# A nanobody against a thiol:disulfide interchange protein

The surface this nanobody covered, on a gammaproteobacterial thiol:disulfide interchange protein, was made of loops and neighbouring helices. It offered aromatic side chains to lean on and exposed backbone for hydrogen bonds.

The target sequence: MRKLLTVGLVWLLGSLAMVQAQETRYQAGVHYVELPAAAPTQEPDKIEVAELFWYGCGHCFTFEPIIGEWKKTLPEDVHFRPVPAFFGGAWDTHGQLFYTLESMNQLGEAHAAVFQAIHNQGNRLADTDAMVKLLSQYGIDEDEFRKTWSSAGVSLKVNQAKRLAKAYRASGVPTLIVNGKYRIEGGMAGSFEEMLKIAEYLVDQERS

The starting nanobody: EVQLVESGGGLVQAGGSLRLSCVASGITISNNSLAWYRQPPGNERDWVATISNSLTWYADSVKGRFTVSRDNAKNTLYLQMNSLEPEDTATYYCWDAGDFIWGQGTLVTVSS

The two are predicted to dock like this:
């Protein structure tokens, strides 16, 4: 009886240490924020990782190659979602650009090209004339772009994204949102790489 | 300890000029996306101008009259406001999107 109790106690203490290590690896309020209500996700059968971004953001541009490689490693039960931030003015113009390209199924190379034009070529992309001049180099039809830009379909997506940004309660970019429940900010994470590690941790928590 | 502090607001006649300053402390603003917003009395906060690296964007209502700039040595964001109109009356806020922080605002009143 004493030997069985001693062995059981050692196993219980070992199990508690493992559980405590897992529970304290990343903490709400320290490394990420738990949202007060879950925001909607695009694919209900998958765990969503959203990136709140702005094409004009220098930190977002630096993050692009890092998150671009990371998203290729995501398992089948995870859905990656880029979400443009609608913080007013130029932010909204570039968010509409994103949804116009998405609606045309033209994000492919064009998504990176928009970042490159702003950050490496000094192109503000402040209006549709500047946008179509750039995008024509990628085989995107000007008339189709302008029609899609003004379409009810894009307007609906823009309005949905504005509501989503409010649900995320984000006040900066880049920001990661896991399954509409957790917000990861660069300052709290400490680095872009750590943001991705926290996202992976929260994805694993969502599986259980 | 981390904060943005706006200054330079006040009362000015229509057609006049003001320069707003936003001094950052506890953070460095040199590589961040920074913006000015304004909130007219009884209205929502409206975007005014953004600077990111060396590029600037302006609301149509202020384009050609307002200039946003950054002095990295002074860790300060500026808004030069020329040809002021009564509809420019608002509390002006600076914002650092990279550090997720707002200033507390400075009031600008433009009399006709």
């Amino acid at each position: 009886m004493r030997k069985l109790l001693t062995v059981g106690l050692v196993w219980l203490l070992g199990s508690l240490a493992m559980v405590q290590a897992q529970e304290t690896r990343y903490q709400a309020g320290v490394h990420y924020v738990e949202l007060p209500a879950a925001a909607p996700t695009q694919e209900p059968d998958k765990i969503e990782v959203a990136e709140l971004f702005w094409y004009g953001c220098g930190h977002c541009f630096t993050f692009e190659p890092i998150i671009g490689e990371w998203k290729k490693t995501l398992p089948e039960d995870v859905h990656f979602r880029p979400v443009p931030a609608f913080f007013g003015g130029a932010w909204d113009t570039h968010g509409q650009l994103f949804y116009t390209l998405e609606s045309m199924n033209q994000l492919g190379e064009a998504h990176a090209a928009v970042f490159q034009a702003i950050h490496n070529q000094g192109n503000r992309l402040a209006d549709t004339d500047a946008m179509v001049k750039l995008l024509s180099q990628y085989g995107i039809d000007e008339d189709e772009f302008r029609k899609t830009w003004s379409s009810a379909g894009v307007s609906l997506k823009v309005n949905q994204a504005k509501r989503l940004a409010k649900a995320y309660r984000a006040s900066g970019v880049p920001t990661l949102i896991v399954n509409g429940k957790y917000r990861i900010e660069g300052g709290m994470a400490g680095s872009f790489e750590e943001m991705l590690k926290i996202a992976e941790y929260l994805v694993d928590q969502e599986r259980s | 300890e981390v904060q943005l502090v706006e200054s330079g607001g006040g009362l000015v006649q229509a057609g006049g000029s003001l320069r707003l300053s936003c001094v950052a402390s506890g953070i460095t603003i040199s590589n961040n996306s920074l913006a000015w917003y304004r909130q007219p009395p009884g209205n929502e906060r409206d975007w005014v101008a953004t600077i990111s690296n060396s590029l600037t964007w302006y609301a149509d209502s202020v384009k050609g009259r307002f200039t946003v700039s950054r002095d990295n040595a002074k860790n300060t964001l500026y808004l030069q406001m020329n040809s002021l109109e009564p509809e420019d009356t608002a509390t002006y806020y600076c914002w650092d999107a990279g550090d997720f922080i707002w200033g507390q605002g400075t009031l600008v009143t433009v009399s006709s």

Numbering runs sequentially along each chain rather than by an antibody scheme. The nanobody's CDR1 met the target's Trp54 and His59, CDR2 reached from Trp54 to Arg124, and CDR3 lay against Trp91 and the Ser171–Val173 loop. Each round made replacements in the reference, the best nanobody so far, and was compared with it.

All structures and changes in binding came from computation, not experiment.

## CDR3 and the target's Ser171 loop

Round 1 combined Asn32→Asp with Trp95→Ile, and the modelled interface deteriorated sharply. The nanobody's Asn32 had hydrogen-bonded to the target's His59, while Trp95 had lain against the target's Phe87, Trp91 and Ser171, bonding to the Ser171 backbone. Isoleucine has neither a broad ring nor a side-chain donor, a plausible cost, although the variant had no reliable pose to inspect.

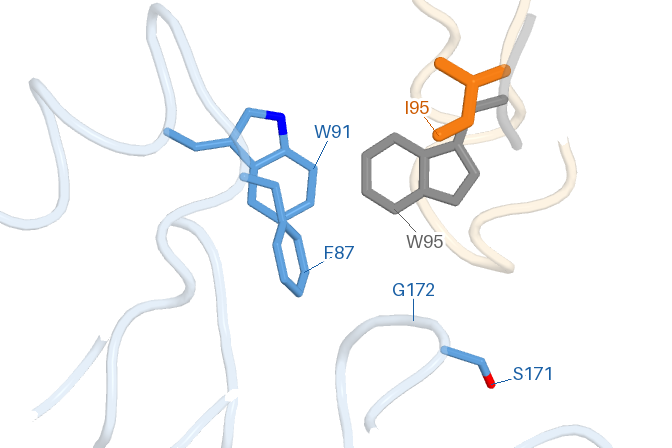
Trp95→Ile beside the target's Phe87, Trp91 and Ser171, with the old side chain gray, the new one orange and target residues blue. In every panel, a dashed line is a polar contact in that particular model; some don't hold up in repeat predictions, and the text doesn't count them.

In round 2, Ser33→Leu and Phe100→Val were expected to reduce affinity greatly. Ser33 had rested on the target's Trp54, and Phe100 had spanned its Ser171, Gly172, Val173 and Glu185. No dependable complex emerged. Leucine may have crowded the first site, or valine fallen short at the second.

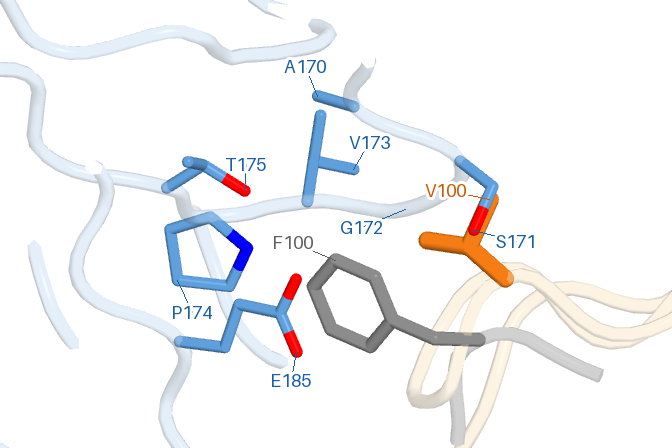
Phe100→Val, overlaid on the earlier pose, near the target's Ser171–Val173 and Glu185.

Leu55→His and Phe100→Lys followed in round 3, with a steep deterioration of the modelled interface. Leu55 had nestled against the target's Ile118, Gly122 and Arg124, where histidine would be more polar. Lysine might seem a natural partner for the target's Glu185, but it gave up a flat ring, and the binding mode became uncertain.

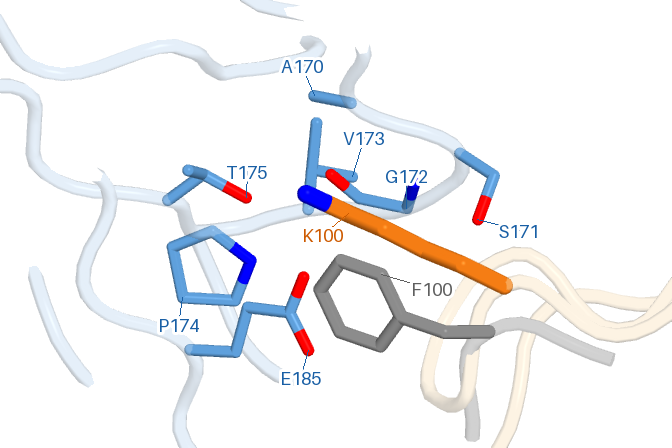
Phe100→Lys, overlaid on the earlier pose, near the target's Ser171–Val173 and Glu185.

Round 4 tried Ser33→Tyr with Phe100→Ile, a pair expected to reduce affinity severely. Again the nanobody could not be placed convincingly. Tyrosine added much bulk beside the target's Trp54, and branched isoleucine probably covered the Gly172 region less well than a ring.

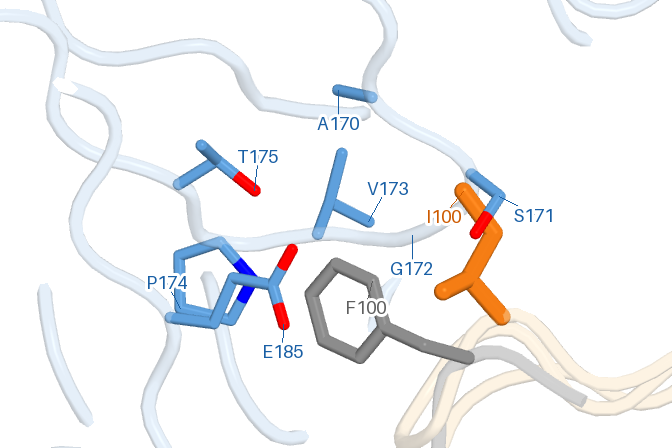
Phe100→Ile, overlaid on the earlier pose, near the target's Ser171–Val173 and Glu185.

With Asn32→Asp and Phe100→His in round 5, the modelled interface improved. His100 gave up contact with the target's Val173 but stayed against Ser171, Gly172 and Glu185, and added a hydrogen bond to the Gly172 backbone. A flat ring with polar nitrogens seemed to suit this exposed main chain. Asp32 only grazed the target's His59, having lost the asparagine's bond. The two effects were not separated, and both replacements entered the reference. Since Asp32 was tolerated here, Ile95 became the likelier culprit in round 1.

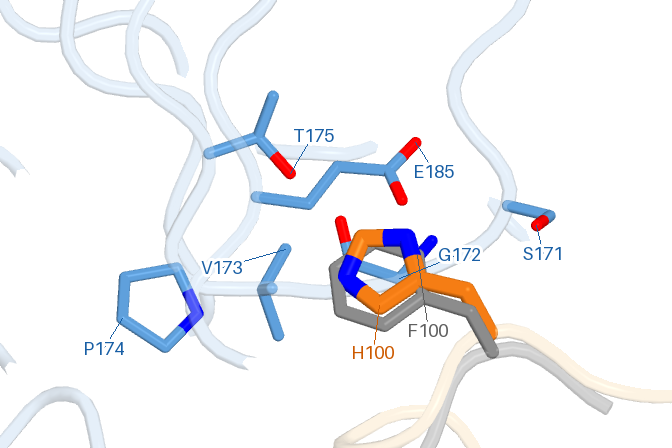
Phe100→His beside the target's Ser171, Gly172, Val173 and Glu185.

## CDR2 and the target's Trp54 and Arg124

Round 6 introduced Trp57→Ile and Trp95→Val, and the modelled interface deteriorated heavily. The nanobody's Trp57 had touched the target's Trp54, Ala90, His94 and Arg124, with a hydrogen bond to the Arg124 backbone. Both tryptophans had thus combined broad packing with a polar anchor. Small aliphatic residues could hardly supply either, which may explain why no trustworthy pose remained.

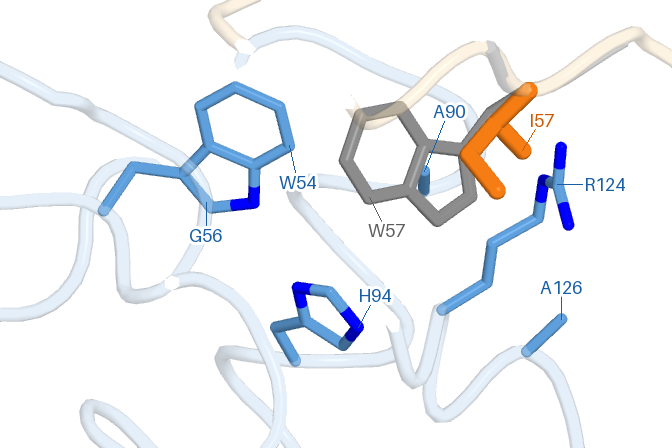
Trp57→Ile, overlaid on the earlier pose, among the target's Trp54, Ala90, His94 and Arg124.

Asp32→His and Leu55→Glu, in round 7, were expected to reduce affinity substantially. Histidine replaced a residue that only brushed the target's His59. Glutamate could in principle pair with the target's Arg124, but it also put a charge where leucine had met the nonpolar Ile118. The placement was too uncertain to confirm either effect.

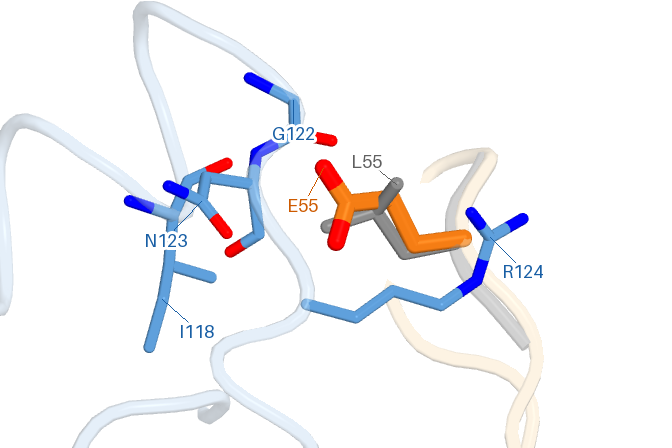
Leu55→Glu, overlaid on the earlier pose, near the target's Ile118, Gly122 and Arg124.

## Around the target's His59 and Gly172

Round 8 paired Ser33→Gln with Gly98→Ser, and the modelled interface deteriorated markedly. Gln33 kept the target's Trp54 and also reached Cys57. Gly98 had only skimmed the target's His59 and Val173, whereas Ser98 leaned on His59 and hydrogen-bonded to it. Elsewhere, the nanobody's Leu55 lost contact with the target's Arg124. These contacts did not readily explain so large a decline.

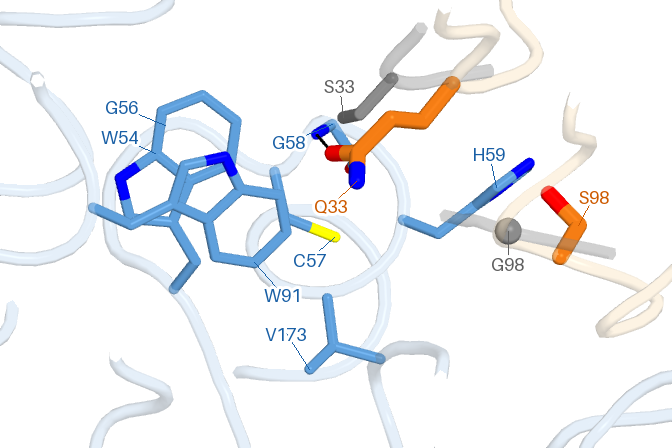
Ser33→Gln and Gly98→Ser near the target's Trp54, Cys57, His59 and Val173.

For round 9 the replacements were Thr50→Met and His100→Asn, together expected to reduce affinity considerably. Met50 touched the target's Trp54 as threonine had, but the nanobody shifted. Asn100 left the Gly172 site for the target's Gly186 and a backbone-to-backbone bond with Gly187. The framework's Tyr37 switched its hydrogen bond from the target's Phe87 backbone to that of Ser171, and Trp47 traded the target's Gly89 and Ala90 for Trp91. The nanobody's Ser33 gained a bond to His59, but the new contacts apparently did not repay the old.

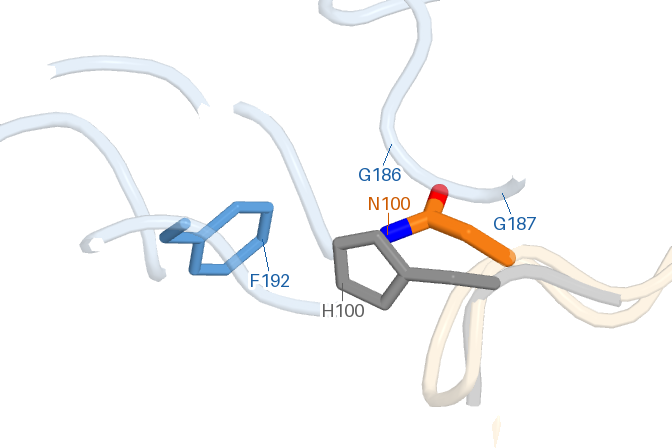
His100→Asn, with the old binder overlaid on the new pose, near the target's Gly186, Gly187 and Phe192.

Round 10 brought Ser30→Arg and Gly98→Asn, which were expected to enhance affinity. Position 30 made no lasting target contact before or after. Asn98 rested on the target's His59 and hydrogen-bonded to the Val173 backbone, bridging two sites that glycine had hardly reached. The nanobody's Asn31 also gained a bond from its backbone to His59. The contacts pointed to Asn98, though it was not tested alone, and both replacements were carried forward.

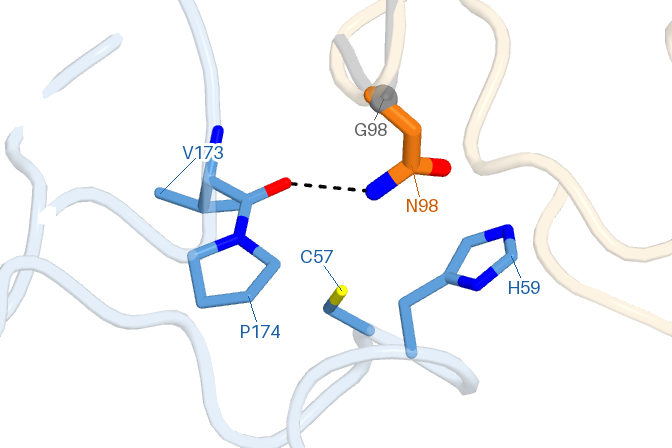
Gly98→Asn beside the target's Cys57, His59, Val173 and Pro174.

In round 11, Asn98→Gly and His100→Phe restored two starting residues, and the modelled interface deteriorated greatly. Phe100 regained contact with the target's Val173, but the hydrogen bonds to the Gly172 and Val173 backbones disappeared, as did the one from the nanobody's Asn31 to His59. Asp32 and Arg30 were still present, so they were not enough without the polar CDR3 pair.

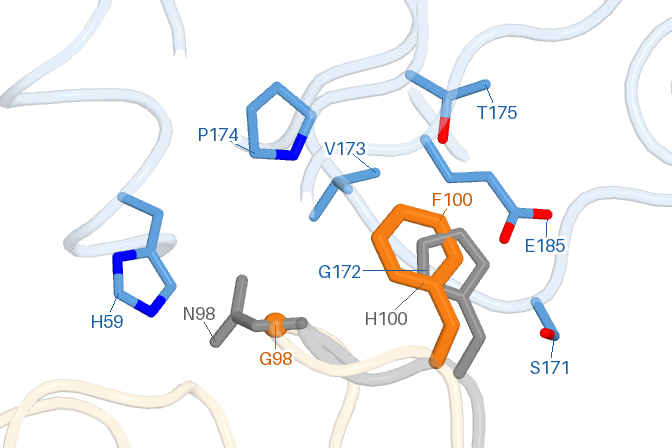
His100→Phe and Asn98→Gly near the target's His59, Ser171–Val173 and Glu185.

## The target's Ile118 patch and the CDR3 contacts

Round 12 tested Leu55→Trp with His100→Ser, and a large reduction in affinity was expected. The variant had no credible pose. Tryptophan may have been too large for leucine's place by the target's Ile118, while serine removed the ring that had lain along its Ser171 and Gly172.

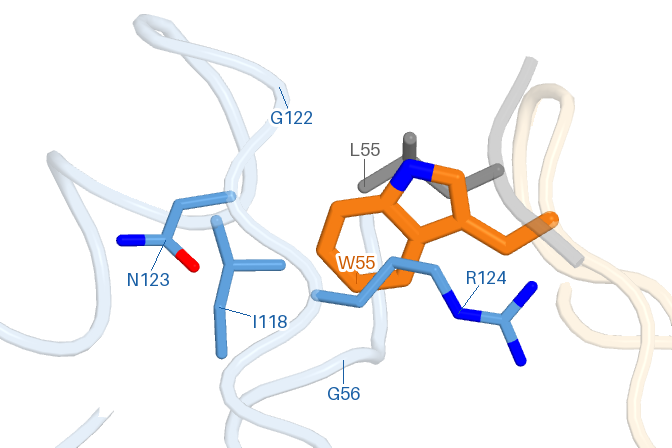
Leu55→Trp beside the target's Ile118, Gly122 and Arg124.

After Leu55→Val and Asn98→Gln in round 13, the modelled interface deteriorated steeply. The shorter Val55 kept the target's Gly122 and Arg124 but lost Ile118. Gln98, one methylene longer than asparagine, stayed on the target's His59 but lost the Val173 bond, and the Asn31 bond went too. New hydrogen bonds from the nanobody's Ser52 to the target's Gly58 backbone and from Thr56 to Arg124 did not compensate. Side-chain length seemed to matter at both sites.

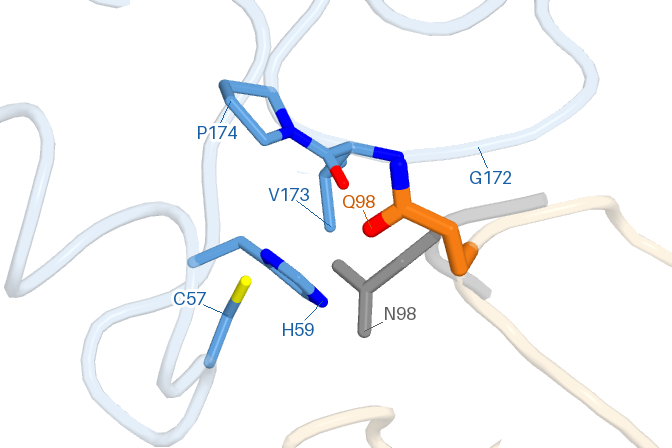
Asn98→Gln beside the target's His59, Gly172 and Val173.

Trp95→Phe and Ala97→Trp made up round 14 and were expected to reduce affinity sharply. Ala97 had sat against the target's Trp91, its backbone bonded to that of Val173, an arrangement that probably left little room for tryptophan. Phe95 remained aromatic but lacked the donor for the target's Ser171 backbone. No reliable complex was obtained.

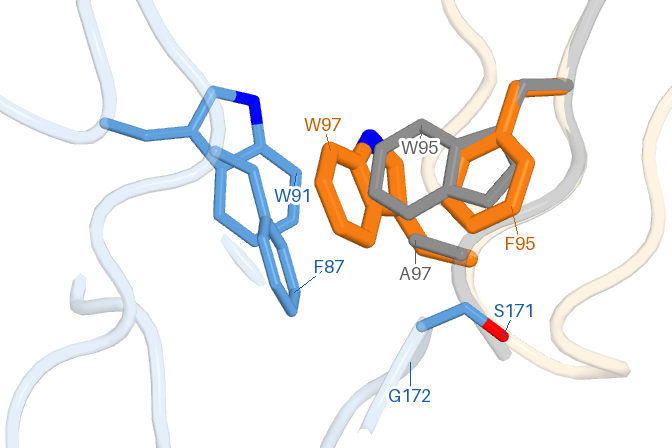
Ala97→Trp and Trp95→Phe, overlaid on the earlier pose, near the target's Phe87, Trp91 and Ser171.

Round 15 combined Ser33→Arg and Leu55→Ile, and the modelled interface deteriorated badly, leaving the pose unresolved. Arginine brought length and charge to serine's spot on the target's Trp54. Isoleucine preserved leucine's size but branched closer to the backbone, possibly fitting less well against the target's Ile118.

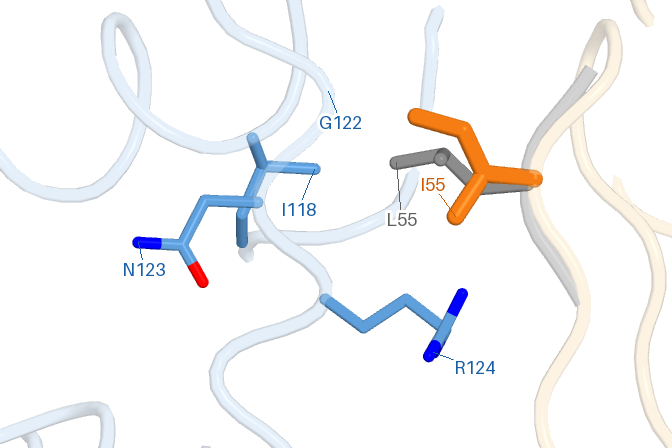
Leu55→Ile, overlaid on the earlier pose, near the target's Ile118, Gly122 and Arg124.

In round 16, Asn98→Leu and His100→Arg were expected to reduce affinity by a wide margin. Leucine could not make asparagine's bond to the target's Val173, and flexible arginine was perhaps a poor substitute for the compact ring at Gly172, despite the nearby Glu185. The nanobody's placement was again uncertain.

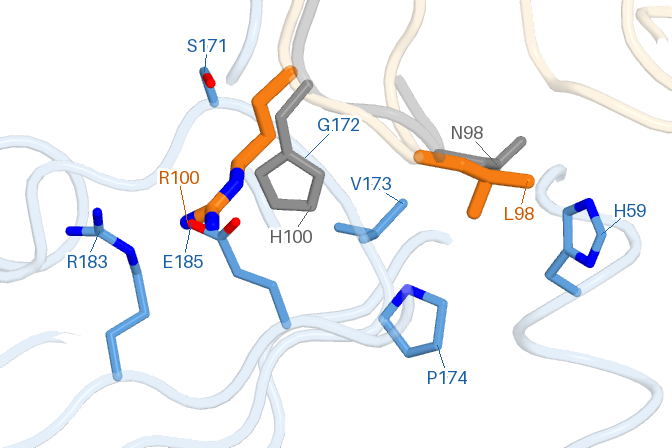
His100→Arg and Asn98→Leu, overlaid on the earlier pose, near the target's His59, Gly172, Val173 and Glu185.

## The whole binding surface

The best design was that of round 10, carrying Ser30→Arg, Asn32→Asp, Gly98→Asn and Phe100→His. Its modelled interface was confidently placed and greatly improved over the start, and in it Asp32 hydrogen-bonded to the target's His59.

Its sequence: EVQLVESGGGLVQAGGSLRLSCVASGITIRNDSLAWYRQPPGNERDWVATISNSLTWYADSVKGRFTVSRDNAKNTLYLQMNSLEPEDTATYYCWDANDHIWGQGTLVTVSS

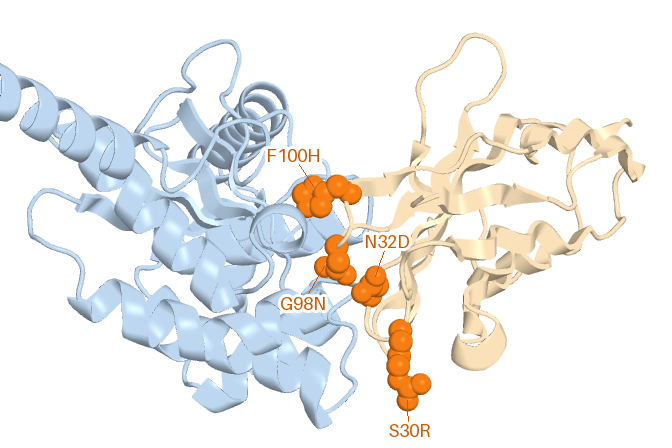
The whole final complex, with the target pale blue, the nanobody pale orange and side chains differing from the start as orange spheres.

The predictions favored a nanobody that paired close packing with hydrogen bonds to the target's backbone. Its Trp57 and Trp95 did both, anchoring at the target's Arg124 and Ser171. Leu55 supplied a medium-sized nonpolar side chain for the target's Ile118 patch, while framework Tyr37 and Trp47 held the Phe87–Ala90 stretch. Along the target's Gly172 and Val173, the preference was for a short amide at nanobody position 98 and a polar ring at 100, with small residues retained at 33 and 97.

Because replacements came in pairs, the warnings are inferences. The predictions argued against shrinking either anchoring tryptophan, enlarging positions 33 or 97, reshaping Leu55, lengthening Asn98 or giving up the ring at 100. They also gave no support to adding a charge simply because the target had an opposite one nearby.